The target is the GOLD domain of endoplasmic reticulum vesicle protein 25 from Eremothecium gossypii: PFCIRDFVEAGNQVVITMESDGRVGDGQVLSFYVIDSMGNEHRRKKNFAEKLNVAFTAPSSAVFDVCFENKAEAAGRSLMRNVEVNIES

The starting binder is an antibody Fv, numbered sequentially along each chain: VH: QVQLVQSGAEVKKPGASVKVSCKASGYTFTSGSMHWVRQAPGQGLEWMGRIMLSSGDTKYAPRLQDRVTMTRDTSTSTVYMELSSLRSEDTAVYYCARNSGVPLKYWGQGTTVTVSS VL: DVVMTQSPLSLPVTLGQPASISCKSSQSDLDSDDNNPVNWFQQRPGQSPRRLIYWTSNRDSGVPDRFSGSGSGTDFTLKISRVEAEDVGVYYCMQDLETPDTFGQGTRLEIK

Structure prediction before any mutation:
């Protein structure tokens, strides 16, 4: 998986967007999750191809890992997509 | 301060092409994507497509994909939208709008393209 | 393509009274915790569109708090608690769940 790590203070809104050059039906499917440094999962979305738009409020101050994976990569295939990720807090 | 400034109005004949520019300032040009949205007189908004600024990757509305091309020039912080084989129904105001983080926060002033014989 | 259907298409409102605009999408694949990617735009006469609400309920900075958005599943609403003269214009919902992005038909708000 590809992960971006950031420290976020409690109460701040975390805005995560992702765009990719992927296309619906091209055989690659993305998933995403947010886990903090204590192992708590805050968001998860599976089975998307082209973009992600997620916002949440950090319930505690922590380091957050925002991770993306391509199901083809999980099956031993390389990631073949250009992605742009924006995280705001 | 993000600003998007578009090229001036154009008058075209059917069958011609038009290329509209959108020059960006006040942000890192190579992040996010630029979208194009058009609006025919008295009508609603129609999404035309977008270009990812870092990679140049494009996605176009299916109705337009055979006629629209979007490009960017990072050295001048400018995005271009070219629409070919113009018809009278392409008469519209064409807007660029920037997607950084959340969608379409910043909009250009619009470029009027008139297609008439 | 995801179709966004707005109602009403024309909305005459008395100054100071509330207004409500509905937008229904032809599909949804998000649960309530992920917020559906429905956005609201205002276009004043002669101006470019301006975003008011992103992702169902998040008000942009500088947008008056009399504007609010809500919704889930396929049904979304923009509310103006007290309409002012400056609110005249056309309001559009937009989804960016799937390509192509699509807008509702627009709701023309007028002072009667």
């Amino acid at each position: 998986p590809f992960c971006i790590r950031d420290f976020v203070e409690a109460g701040n809104q975390v805005v995560i967007t992702m765009e990719s050059d992927g296309r619906v039906g091209d055989g690659q499917v993305l998933s995403f999750y947010v886990i903090d440094s204590m192992g708590n999962e805050h968001r998860r979305k599976k089975n998307f191809a082209e973009k992600l738009n997620v916002a949440f409020t950090a319930p505690s101050s922590a380091v957050f890992d925002v991770c993306f994976e391509n199901k083809a990569e999980a099956a031993g295939r390389s990631l073949m997509r250009n992605v742009e990720v924006n995280i705001e807090s | 301060q993000v600003q998007l400034v578009q090229s001036g109005a154009e008058v075209k004949k059917p069958g011609a092409s038009v290329k509209v520019s959108c020059k960006a300032s006040g942000y890192t040009f190579t992040s996010g994507s630029m979208h194009w949205v058009r609006q025919a007189p008295g009508q609603g908004l129609e999404w035309m497509g977008r270009i990812m600024l870092s990679s140049g990757d494009t996605k176009y509305a299916p109705r337009l994909q055979d006629r629209v091309t979007m490009t960017r020039d990072t050295s001048t912080s400018t995005v271009y939208m070219e629409l070919s084989s113009l018809r009278s129904e392409d008469t519209a105001v064409y807007y660029c709008a920037r997607n950084s983080g959340v969608p379409l926060k910043y909009w250009g002033q619009g470029t009027t393209v008139t297609v008439s014989s | 393509d995801v179709v966004m259907t707005q109602s009403p298409l024309s909305l005459p409102v008395t100054l100071g009274q509330p207004a409500s605009i509905s937008c229904k999408s032809s599909q949804s694949d998000l649960d309530s915790d992920d917020n559906n990617p429905v956005n609201w735009f205002q276009q004043r006469p002669g101006q470019s569109p301006r975003r008011l609400i992103y992702w169902t309920s998040n008000r942009d900075s500088g947008v008056p708090d009399r504007f609010s958005g809500s919704g889930s599943g396929t049904d979304f609403t923009l509310k103006i608690s007290r309409v002012e003269a400056e609110d005249v214009g056309v309001y559009y919902c937009m989804q960016d769940l799937e390509t192509p992005d699509t807008f509702g038909q627009g709701t023309r708000l007028e002072i009667k």

The site lies mostly on the target's β-strands. Val15, Val54, Ala55 and Phe56 offer nonpolar surface among the polar Gln13, Thr17, Asn53 and Asn86. Positive charge comes from Arg23, Lys51 and the stretch from Arg43 to Lys46, and negative charge from residues such as Glu19, Asp21, Glu41 and Glu50.

All structures and changes in binding described here are computed, with none measured at the bench. Each trial is compared with the reference, the best design so far. The first reference is the starting Fv, which has no reliable placement on the target.

## Trial 1: heavy-chain V102L

Heavy-chain V102L, in CDR-H3, is predicted to make no real difference. Leucine lengthens the side chain by one carbon and keeps it nonpolar. Neither version settles into a dependable pose, so there are no contacts to compare, and the starting design remains the reference.

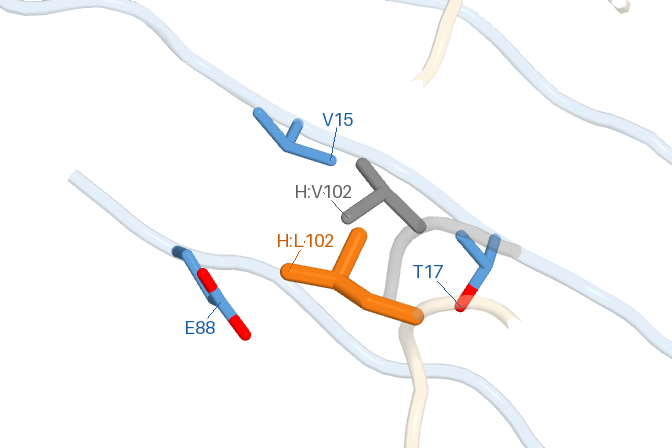
Heavy-chain V102L, with the old side chain in gray, the new one in orange, and target Val15, Thr17 and Glu88 in blue. The close-ups each come from a single predicted structure, whose polar contacts are dashed; the discussion ignores those that don't recur across predictions.

## Trial 2: heavy-chain G32R+G101V

The heavy-chain pair G32R+G101V is computed to be favorable, and both edits are carried forward. The Fv now takes up a defined position. In CDR-H1, Arg32 lies against target Asn86 and hydrogen-bonds to it. In CDR-H3, Val101 rests on target Val15, Thr17, Asn86 and Glu88, while its backbone bonds to Thr17.

Replacing glycines adds contact surface and restricts loop motion, either of which could help seat the antibody. Because the edits arrive together, neither can be given the credit alone.

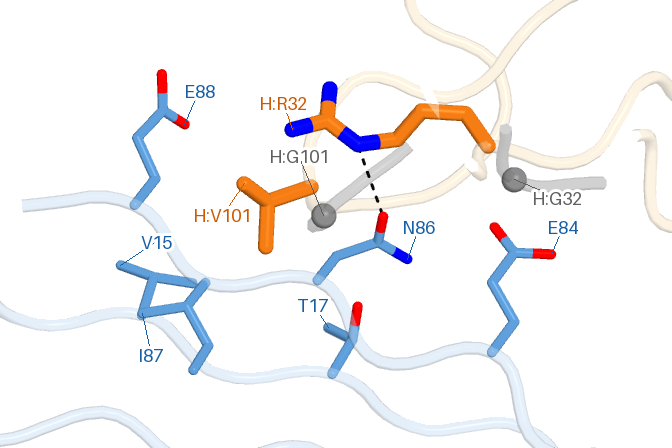
Heavy-chain G32R+G101V with target Val15, Thr17, Glu84, Asn86, Ile87 and Glu88.

## Trial 3: light-chain N35V+D96N

Light-chain N35V+D96N is predicted to be tolerated without gain, and the reference stands. In CDR-L1, Asn35 touches target Asn53 and Val54 and hydrogen-bonds to the Ala55 backbone, whereas valine keeps only the Asn53 contact. In CDR-L3, the salt bridge from Asp96 to target Lys51 gives way to a hydrogen bond from the Asn96 backbone.

Elsewhere, light-chain Asp33 gains a salt bridge to target Arg43, and light-chain Asp31 a backbone hydrogen bond to target Lys45. These may offset the losses, though the effects of the two edits cannot be separated.

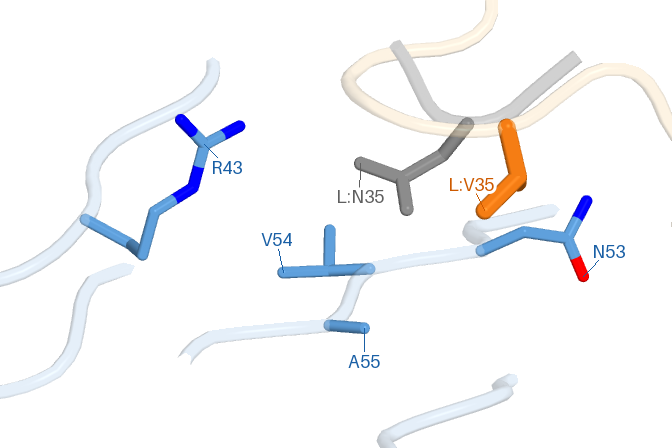
Light-chain N35V beside target Arg43, Asn53, Val54 and Ala55.

## Trial 4: light-chain N35I

Light-chain N35I is expected to hurt slightly and is dropped. Isoleucine lies against target Val54 and Ala55, but its side chain cannot make asparagine's hydrogen bond to the Ala55 backbone. Light-chain Trp55 also loses contact with those two target residues. Both losses occur in the tolerated pair containing N35V as well, so they do not fully explain this small penalty.

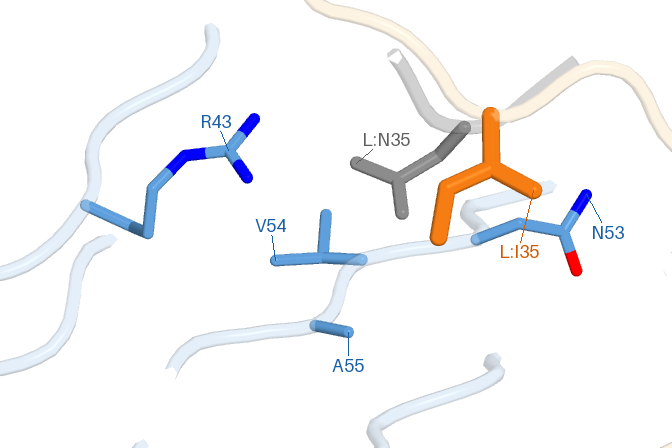
Light-chain N35I beside target Arg43, Asn53, Val54 and Ala55.

## Trial 5: light-chain D33N

The CDR-L1 edit, light-chain D33N, is computed to be neutral and is not adopted. Asp33 only grazes target Arg43, and asparagine just brushes Lys45. With so little contact in this pose, the charge probably matters little. Neighboring light-chain Asp31 and Ser32 gain hydrogen bonds, while light-chain Thr99 loses its bond to target Glu50.

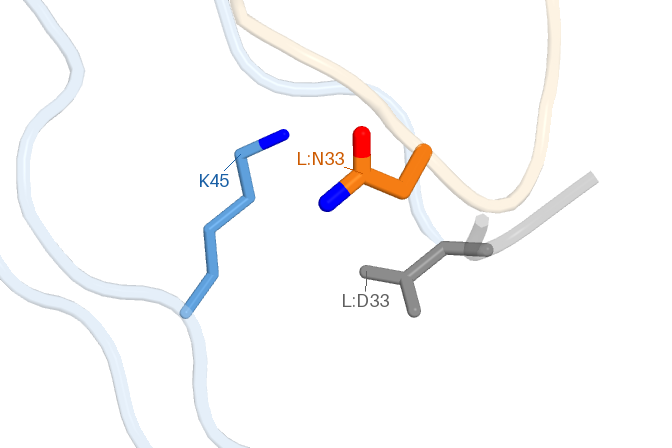
Light-chain D33N near target Lys45, with the old binder laid onto the new pose.

## Trial 6: heavy-chain S100Q

Heavy-chain S100Q is predicted to be damaging, so serine stays. Ser100, in CDR-H3, has no persistent contact with the target, yet with glutamine the Fv can no longer be placed reliably. Direct contacts do not explain this. One possibility is that the longer side chain disturbs the loop that presents the adjacent Val101.

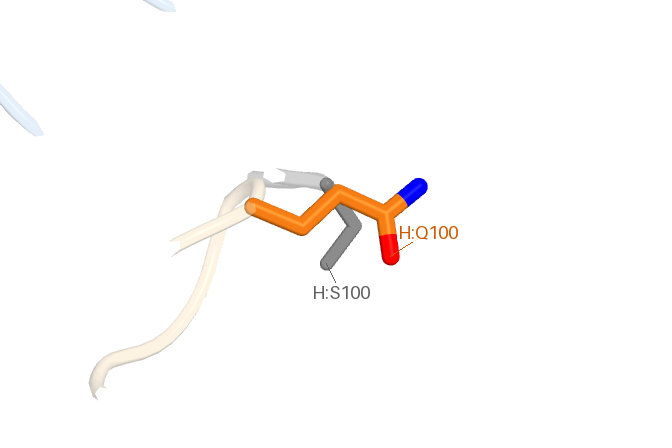
Heavy-chain S100Q, with no target residue close enough to be drawn.

## Trial 7: light-chain W55V

Light-chain W55V, in CDR-L2, is predicted to be advantageous and enters the reference. Tryptophan spreads across target Val15, Thr17, Asn53, Val54 and Ala55, while valine touches only Ala55.

The heavy-chain contacts shift too. Heavy-chain Ser33 moves its hydrogen bonding from target Glu84 to Glu19, heavy-chain Ser54 takes up Glu84, and heavy-chain Arg50 bonds to the backbone of target Ser20. Removing the bulky ring may let the whole Fv sit better. A side chain that touches much of the target is not necessarily the one that fits best.

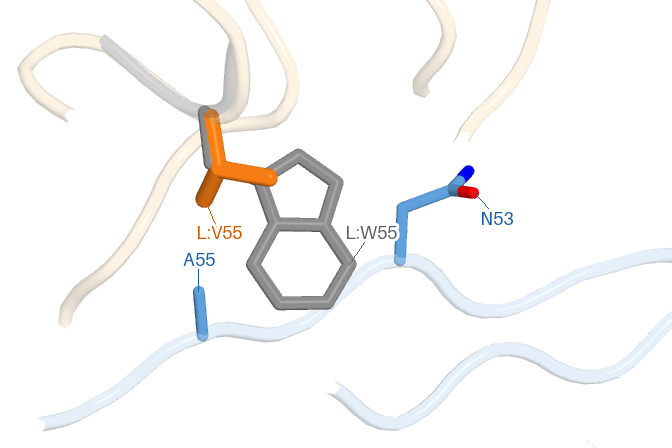
Light-chain W55V near target Asn53 and Ala55, with the old binder laid onto the new pose.

## Trial 8: light-chain D33N

Made on the reference containing Val55, light-chain D33N is expected to help slightly, and it is kept. In this pose Asp33 hydrogen-bonds to the backbone of target Arg44 but sits close to the negative Glu41. Asparagine preserves the bonds to Arg44, adds contact with Arg43 and carries no charge.

Relief of repulsion is the likely benefit. That would also explain the neutral result in trial 5, where Asp33 has no such encounter with Glu41.

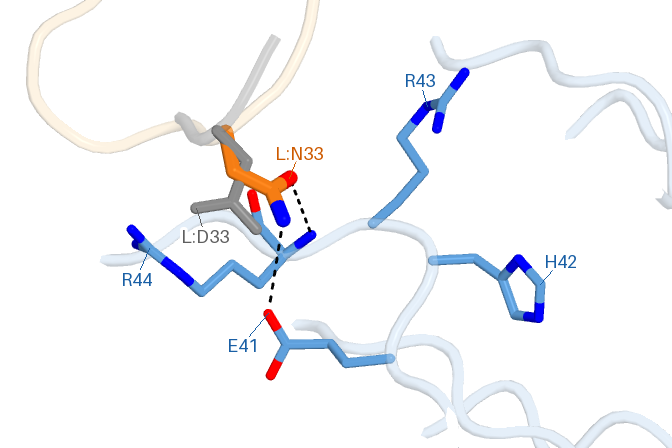
Light-chain D33N with target Glu41, His42, Arg43 and Arg44.

## Trial 9: heavy-chain D57H

For heavy-chain D57H, in CDR-H2, no appreciable change is predicted, and aspartate is retained. Asp57 forms a salt bridge with target Arg23 while lying against the like-charged Asp21. Histidine keeps the Asp21 contact but sheds both the attraction and the repulsion, which may roughly cancel.

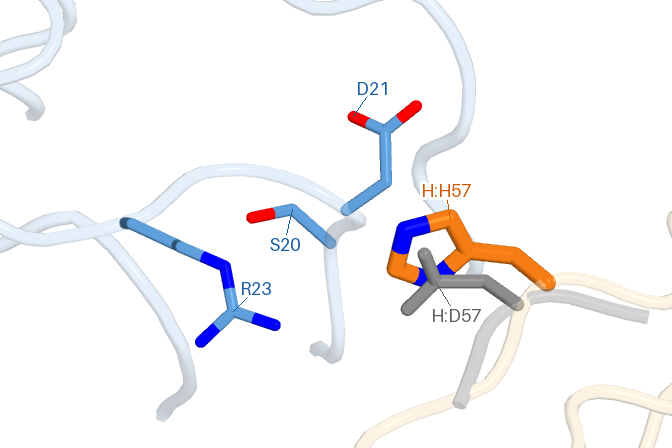
Heavy-chain D57H with target Ser20, Asp21 and Arg23.

## Trial 10: light-chain D96N

On its own, light-chain D96N is computed to be unfavorable and is set aside. Both aspartate and asparagine hydrogen-bond to target Asn53 through backbone and side chain, but only aspartate makes a salt bridge with Lys51. Heavy-chain Met52 also loses contact with target Glu19 and Ser20.

Since the two side chains are nearly the same shape, the lost charge is the likeliest cause. In trial 3, a different reference and the accompanying N35V may mask that cost.

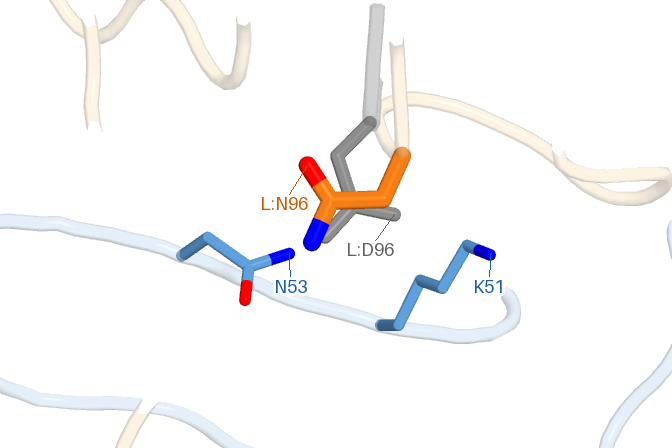
Light-chain D96N with target Lys51 and Asn53.

## Trial 11: light-chain S32D+D96N

Together, light-chain S32D+D96N are expected to hurt, and neither is kept. Ser32, in CDR-L1, bonds to the backbone of target Arg44 and rests against Lys45. Aspartate might seem suited to this basic stretch, yet it only skims Arg44 and Lys46, and light-chain Asp29 loses its salt bridge to Lys45. Asn96 again forfeits the charge pairing with target Lys51. As D96N is already unfavorable alone, the share due to S32D is uncertain.

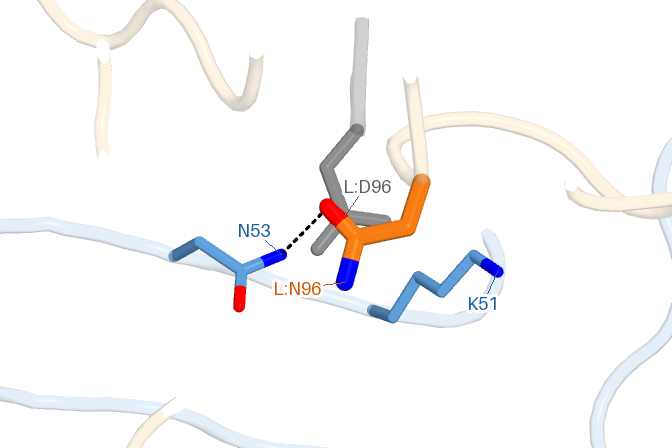
Light-chain D96N, from the S32D+D96N pair, with target Lys51 and Asn53.

## Trial 12: heavy-chain R32Y + light-chain D96N

Heavy-chain R32Y + light-chain D96N is predicted to be severely damaging, and the reference is unchanged. The edits replace the arginine that bonds to target Asn86 and the aspartate that pairs with target Lys51, and no trustworthy pose remains. The drop exceeds that of D96N alone, suggesting that tyrosine is a poor substitute for arginine, at least in this combination.

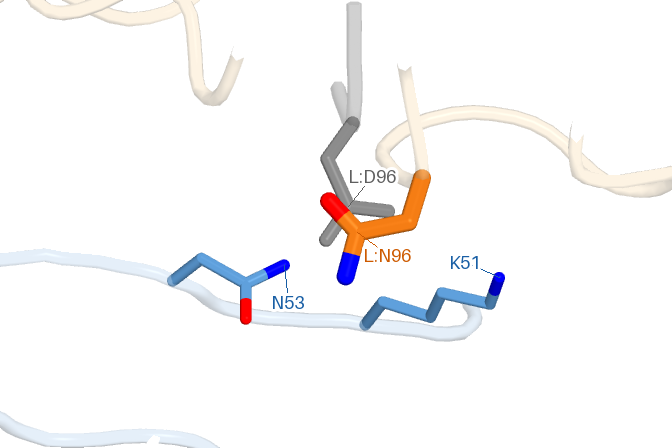
Light-chain D96N, made alongside heavy-chain R32Y, with target Lys51 and Asn53.

## Trial 13: light-chain N58F

Light-chain N58F, in CDR-L2, is computed to be slightly favorable and joins the reference. Asparagine touches target Gln13 and hydrogen-bonds to it. Phenylalanine gives up the bond, keeps the contact and reaches target Ala55 and Phe56. A nonpolar side chain plausibly suits this partly hydrophobic patch.

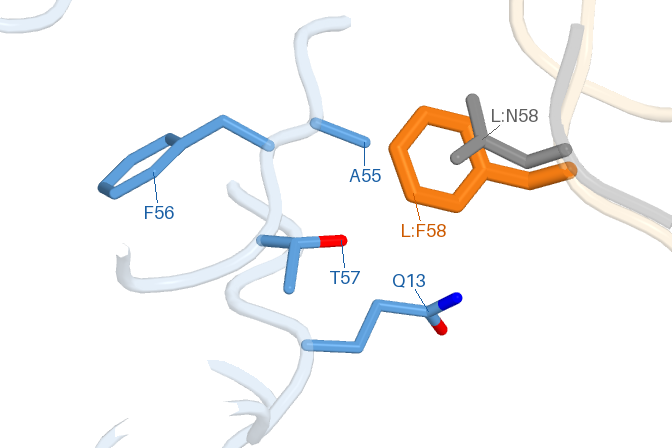
Light-chain N58F with target Gln13, Ala55, Phe56 and Thr57.

## Trial 14: light-chain F58L

Light-chain F58L is predicted to be tolerated with no advantage, so phenylalanine stays. Leucine touches target Gln13 but not Ala55 or Phe56, while heavy-chain Ser54 and Asn99 gain hydrogen bonds to target Asn82 and Glu19, respectively. The ring's extra reach thus appears dispensable, either because nonpolar character is enough or because the other changes compensate.

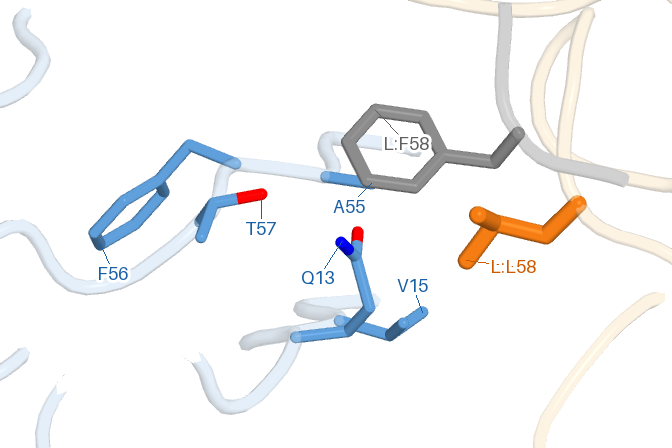
Light-chain F58L with target Gln13, Val15, Ala55, Phe56 and Thr57.

## The resulting design and the target's preferences

The best design is that of trial 13, carrying heavy-chain G32R+G101V and light-chain D33N+W55V+N58F: VH: QVQLVQSGAEVKKPGASVKVSCKASGYTFTSRSMHWVRQAPGQGLEWMGRIMLSSGDTKYAPRLQDRVTMTRDTSTSTVYMELSSLRSEDTAVYYCARNSVVPLKYWGQGTTVTVSS VL: DVVMTQSPLSLPVTLGQPASISCKSSQSDLDSNDNNPVNWFQQRPGQSPRRLIYVTSFRDSGVPDRFSGSGSGTDFTLKISRVEAEDVGVYYCMQDLETPDTFGQGTRLEIK

It is predicted to bind far better than the starting Fv, although confidence in its modelled interface is only moderate.

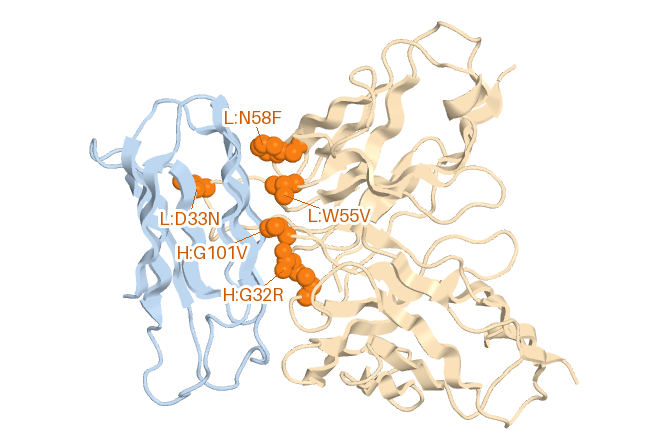
The whole final complex, with the target in pale blue, the binder in pale orange and the side chains that differ from the start as orange spheres.

On the heavy chain, the predictions favor Arg32 together with Val101, which covers target Val15 and Asn86 and bonds through its backbone to Thr17. Arginine's role is less clear, as it is not among the final pose's main contacts. Heavy-chain Arg50, Asp57 and Lys59 supply opposite charges for target Glu19, Arg23 and Glu50, though histidine is tolerated at 57.

On the light chain, they favor an acid at 96 for target Lys51, a neutral amide at 33 near target Glu41, a compact valine at 55, and phenylalanine or leucine at 58. Light-chain Asp29, Asp34 and Asp101, none of them varied, form salt bridges with target Lys45, Arg43 and Lys51.

The predictions argue against tryptophan at light-chain 55, glutamine at heavy-chain 100 and, mildly, isoleucine at light-chain 35. They also disfavor neutralizing light-chain Asp96 in the later designs, above all when heavy-chain Arg32 becomes tyrosine at the same time.